Q: The target is an HTH LytTR-type domain-containing protein from Chitinophaga: MKIFFEESEAVAASKIKELISAINPGVEVVKITLQDRIPVQRYLVRKGTRLFPVSVNDIAYFYVKDRFSCIRTIDGTEHIIGKSLDDIELEVDSTVFFRANRQFIVNYSSIRQVHACFNGKLKVWLSPGIAEDVIVSRLKAAEFRKWLGE

The starting design is a 71-residue minibinder: LEPLILYILYLAMQIKDENVDLRIRVDKNGKYLDILLSNKKTGNSASIRIDVADEDAFEMIKDFFDEFKSQ

Structure prediction before any mutation:
Amino acid sequence: MKIFFEESEAVAASKIKELISAINPGVEVVKITLQDRIPVQRYLVRKGTRLFPVSVNDIAYFYVKDRFSCIRTIDGTEHIIGKSLDDIELEVDSTVFFRANRQFIVNYSSIRQVHACFNGKLKVWLSPGIAEDVIVSRLKAAEFRKWLGE
Amino acid sequence: LEPLILYILYLAMQIKDENVDLRIRVDKNGKYLDILLSNKKTGNSASIRIDVADEDAFEMIKDFFDEFKSQ
């Protein structure tokens, strides 16, 4: 077993690294890279007193609601995950999920329509539906079209 | 935070599978603890975020490891 401890900016983290090294000297400080990581298969979320596994195969999209990151499942259920979309983006399969903007990471299978909007932006319709407009910026539109045409 | 990390390492050492990797991340304020387990051979992989101040944090960590091993 390899144990990876990710780099942290907090002073408390350096003491934790010391404790980990004392117990298991094989521990490495690692920055996550997109090339060599295994995509997360499921997220465990708290539901009352129990953990509830949410398979990424059941996730239609991740989104931000009132400062919280949320999962929308294909059946329409919402789960608060608490983890930032920046972190989630690094963990999920990028051939399946795309970071559409700061507020959305979308599953390829959940995209119903994509329409061109003003100034080269794209509007995305998702299933299950959401009230907020999902807009891909002009700068990211070419990357999004390439990801879609696979 | 230190007792939670020691507990995670204790549980991880009980996993007798060389294909299993553990990743631990602590946010900059020490408020949250992310645990990722992955099996490189089977593709079994799971993630959880633990609130360090949650009175159920130890139980949640145990349940997370049990769920991973059950897959």

How does it sit?

A: The binder's first helix lies against the target's Ile16, Leu19, Ile20 and Ile23. Its first strand pairs with the target's backbone from Lys2 to Glu6, and its third with Gln41 to Leu44. Its second helix covers the target's Leu44 and Leu51, with acidic residues meeting the target's Arg42 and Arg46. All structures and outcomes here are computed predictions, untested by experiment.

Q: What does the first trial, L22Y with S47A, do?

A: It ranks far lower, with no reliable pose. The binder's Leu22 originally touches the target's Ile3, while its Ser47 hydrogen bonds to the target's Lys83. Tyrosine adds bulk and alanine removes that bond, but their effects can't be separated here.

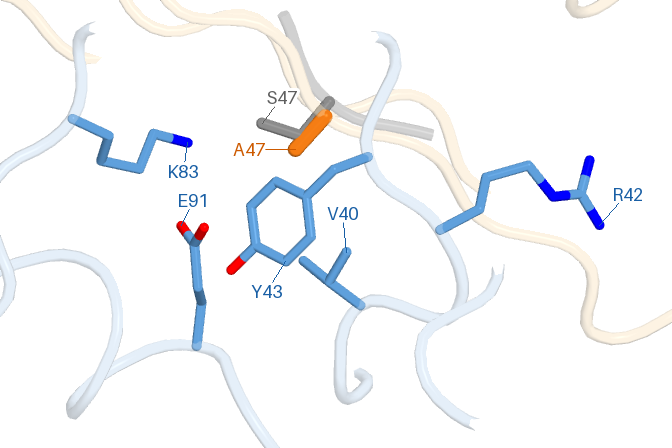
S47A near the target's Val40, Tyr43 and Lys83, with the old side chain gray, the new one orange and target residues blue. Here and below, any dashes link polar atoms that lie close in one sampled model; a bond that most other predictions lack is treated as absent in the text.

Q: And M13S, in the first helix?

A: The design falls far lower and loses its clear placement. The binder's Met13 rests on the target's Ile23, and small, polar serine probably cannot replace that hydrophobic contact.

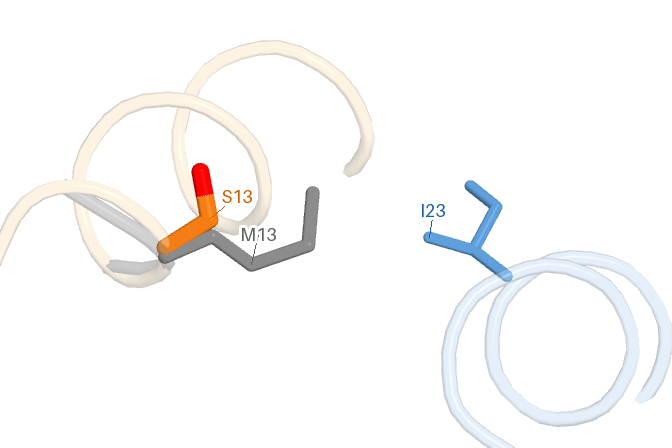
M13S overlaid on the earlier pose, beside the target's Ile23.

Q: What about R49E with E67R?

A: This pair ranks far lower, and its position is uncertain. The binder's Arg49 hydrogen bonds to the backbone of the target's Gly82, and its Glu67 forms a salt bridge with the target's Arg42. Either charge reversal could disrupt its pairing.

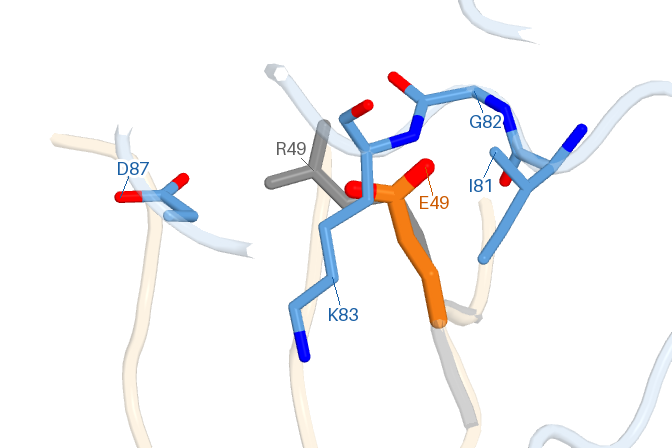
R49E overlaid on the earlier pose, near the target's Gly82, Lys83 and Asp87.

Q: How does R23N fare?

A: Far lower, without a dependable pose. The binder's Arg23 lies against the target's Phe4, and the shorter asparagine likely covers too little of that ring.

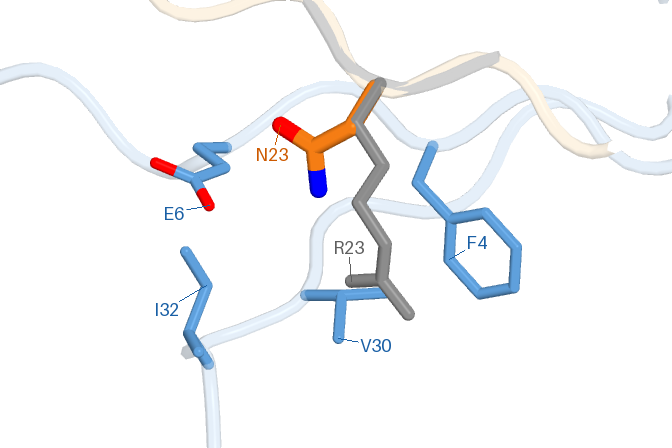
R23N overlaid on the earlier pose, near the target's Phe4, Glu6 and Ile32.

Q: Suppose I5K comes with L22V.

A: That ranks lower, and no clear pose emerges. Lysine puts a charge where the binder's Ile5 meets the target's Ile16, and valine shortens the side chain reaching the target's Ile3. Either could weaken hydrophobic packing.

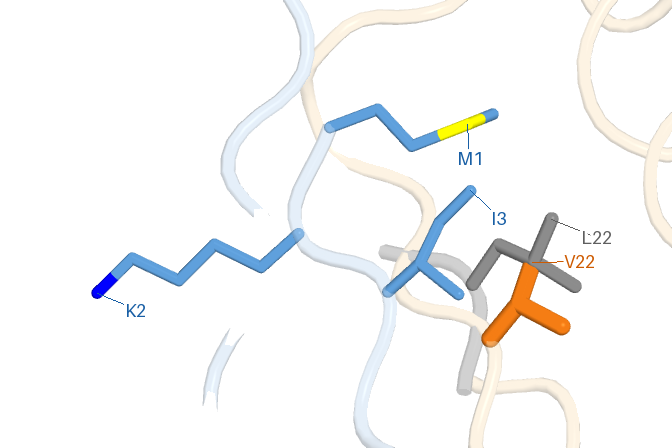
L22V beside the target's Met1, Lys2 and Ile3.

Q: What happens with E2D and F64Y?

A: The result is far lower, with the placement unresolved. The binder's Glu2 touches the target's Leu19, and its Phe64 touches the target's Leu44. Aspartate has less reach, and tyrosine brings a hydroxyl to a nonpolar contact; either might be responsible.

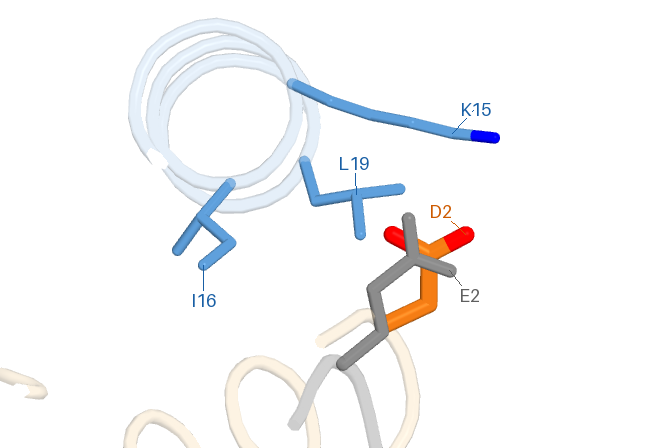
E2D overlaid on the earlier pose, near the target's Lys15, Ile16 and Leu19.

Q: And E2R with E67D?

A: It ranks about level, so the start remains the working design. The binder's Arg2 only grazes the target's Leu19, suggesting that contact is dispensable. Its Asp67 packs less against the target's Arg42 but keeps the salt bridge, so charge may matter more than length there.

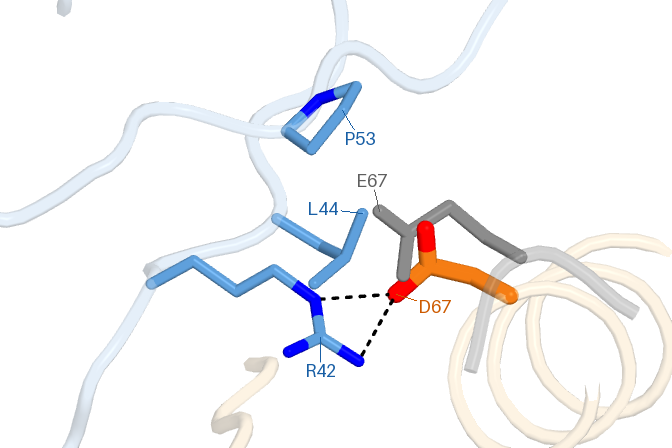
E67D among the target's Arg42, Leu44 and Pro53.

Q: What does R23Y do?

A: It ranks higher and becomes the working design. The binder's Tyr23 keeps arginine's contact with the target's Phe4 and also reaches the target's Ile32 and Arg37. Given the asparagine result, this site seems to reward a large side chain with a broad packing surface.

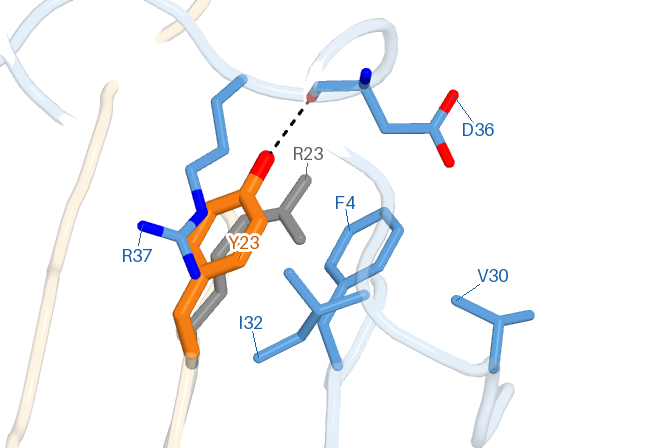
R23Y among the target's Phe4, Ile32, Asp36 and Arg37.

Q: What about L9R with L22R?

A: Together they rank far lower and leave no trustworthy pose. The binder's Leu9 meets the target's Ile20 and Ile23, and its Leu22 meets the target's Ile3. Burying a charge at either site is probably costly.

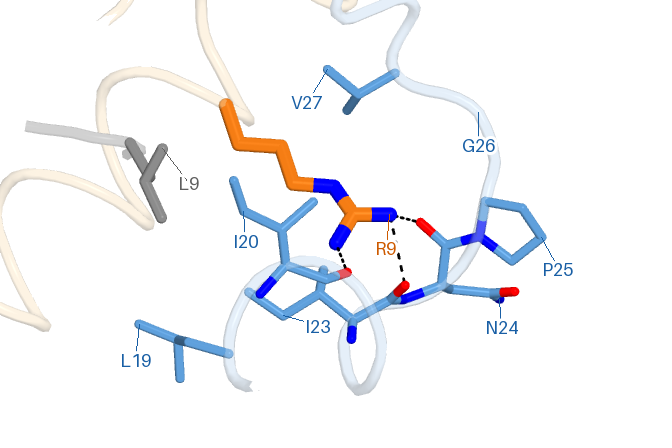
L9R near the target's Leu19, Ile20 and Ile23.

Q: How does D21E do with S47A?

A: The pair ranks higher, and both mutations join the working design. The binder's Glu21 stays on the target's Phe4 but gives up aspartate's hydrogen bond to the target's Lys2 backbone. Its Ala47 loses the bond to the target's Lys83 while keeping the strand pairing and packing on the target's Val40 and Tyr43. Elsewhere, the binder's Arg25 gains a salt bridge to the target's Glu91, though it also nears the like-charged Lys83 there.

Neither mutation can be credited alone. Since alanine is tolerated here, L22Y becomes the likelier cause of the first trial's drop.

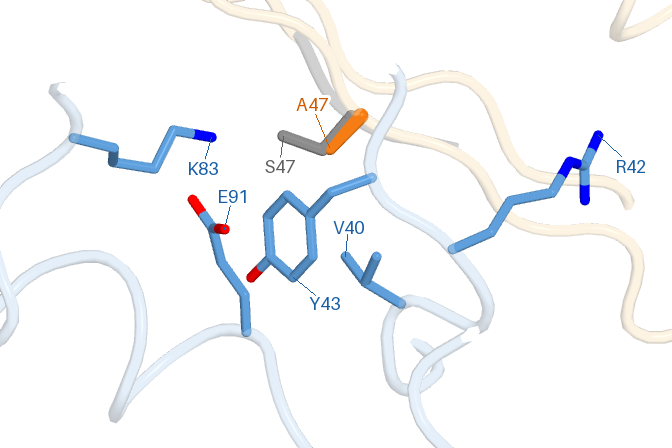
S47A beside the target's Val40, Arg42, Tyr43 and Lys83.

Q: And R49S by itself?

A: It drops far lower, with no settled pose. The binder's Arg49 packs along the target's Gly82 and Lys83 and bonds to that glycine's backbone. Serine is probably too short, and the glutamate tried earlier could not donate such a bond.

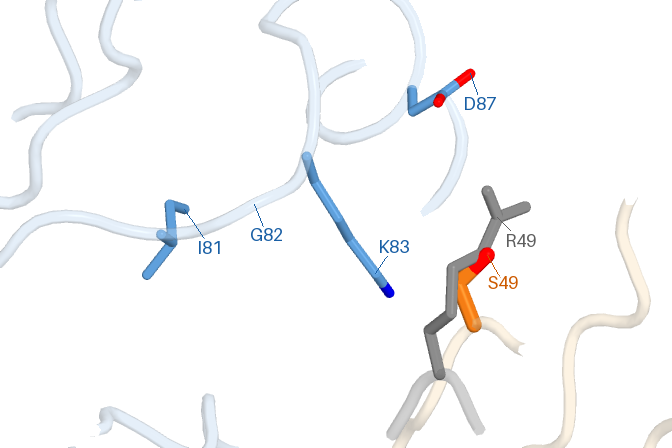
R49S near the target's Ile81, Gly82, Lys83 and Asp87.

Q: What follows from A46L, in the third strand?

A: It ranks far lower. The binder's Leu46 touches the target's Arg42, as alanine does. However, the binder's Ser45 loses its backbone pairing with the target's Gln41, and its Glu67 stops packing on the target's Arg42. Crowding is plausible, though these small shifts don't fully explain so large a drop.

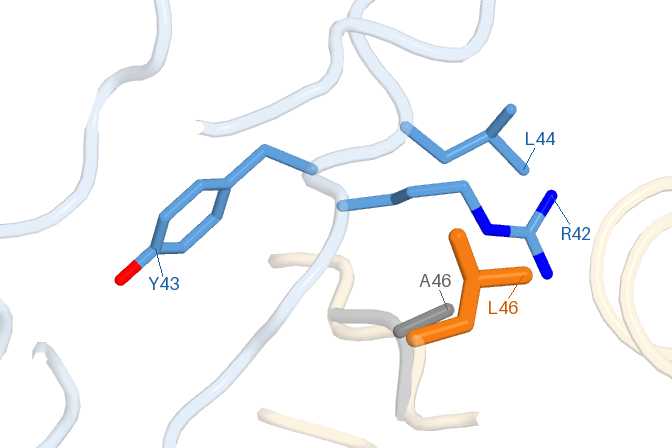
A46L beside the target's Arg42, Tyr43 and Leu44.

Q: What about L9F with D63M?

A: This ranks higher, and both are carried into the working design. The binder's Phe9 keeps leucine's contacts with the target's Ile20 and Ile23 and extends to the target's Ile3 and Phe5. Its Met63 replaces a charge against the target's Leu51 and also reaches the target's Arg50. Both plausibly improve hydrophobic packing, though their shares are unknown.

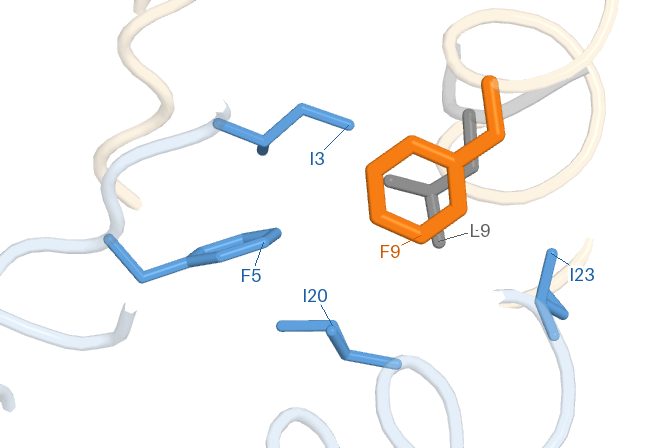
L9F among the target's Ile3, Phe5, Ile20 and Ile23.

Q: And L22D with K28R?

A: The ranking is far lower, and the pose becomes unreliable. Aspartate puts a charge where the binder's Leu22 meets the target's Ile3. Arginine keeps the charge of the binder's Lys28, beside the target's Glu9, and looks milder. Every replacement of Leu22 ranks lower, although each comes with another mutation.

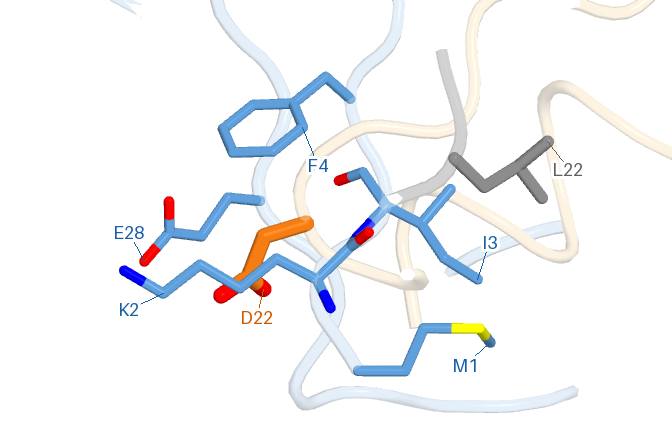
L22D overlaid on the earlier pose, near the target's Lys2, Ile3 and Phe4.

Q: How does L36I with M60F compare?

A: It ranks about the same, and the working design stays. The binder's Ile36 trades the target's Arg37 for Val40. Its Phe60 keeps methionine's contacts with the target's Arg46 and Leu51 and adds Thr49. Losses elsewhere may offset this, including the packing of the binder's Asp56 on the target's Arg46.

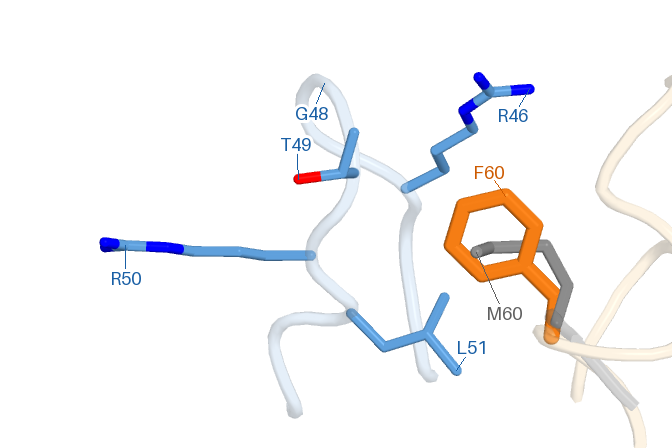
M60F near the target's Arg46, Thr49 and Leu51.

Q: And M60F with D34N?

A: That combination ranks lower. The binder's Asn34 hydrogen bonds to the target's Lys83 and removes a like charge near the target's Asp87, while its Phe60 again reaches the target's Thr49. The binder's Asp56 again packs less on the target's Arg46. Losing a negative charge beside that lysine may hurt, but the contacts don't settle the cause.

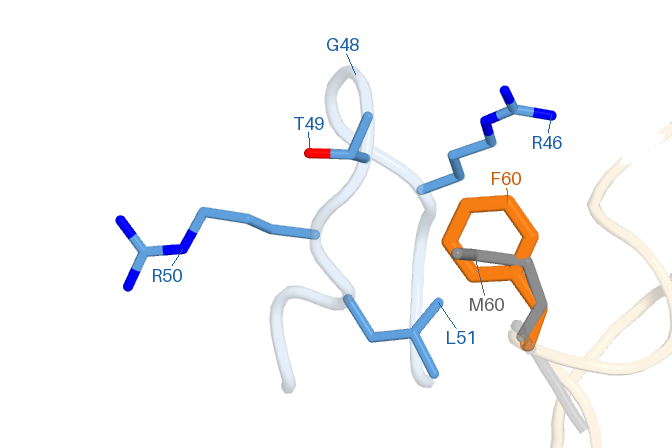
M60F beside the target's Arg46, Thr49, Arg50 and Leu51.

Q: Which design is best overall?

A: The one carrying L9F, D21E, R23Y, S47A and D63M. It ranks far higher than the start, with a confidently predicted interface.

Its sequence is: LEPLILYIFYLAMQIKDENVELYIRVDKNGKYLDILLSNKKTGNSAAIRIDVADEDAFEMIKMFFDEFKSQ

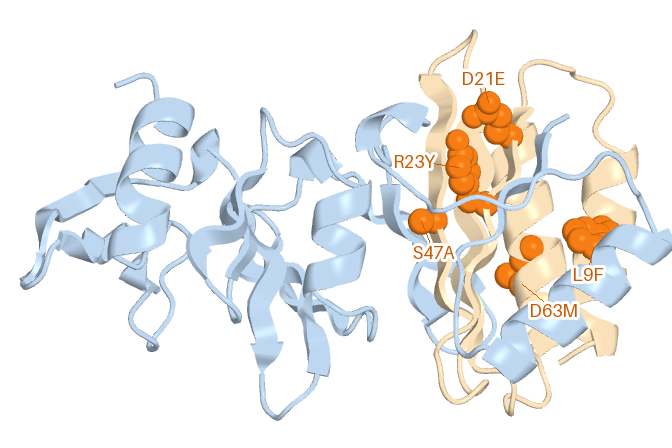
The final complex, with the target pale blue, the binder pale orange and the side chains that differ from the start as orange spheres.

Q: What does this target want from a binder?

A: The predictions favor backbone pairing with both target strands, through binder positions 22 and 24 and positions 45 and 47, surrounded by hydrophobic packing. On the binder, that means Leu22 against the target's Ile3, Tyr23 over its Phe4, and Phe9 with nonpolar neighbors at 5 and 13 toward its helix. The binder's Met60, Met63 and Phe64 cover the target's Leu44 and Leu51, although Phe9 and Met63 are only tried together.

They also favor keeping the binder's Arg49 for the target's Gly82 backbone, a small residue at binder position 46, and acidic side chains facing the target's Arg42 and Arg46. They disfavor short polar residues at binder positions 13, 23 and 49 and, on the weaker evidence of paired mutations, charges at 5, 9 or 22.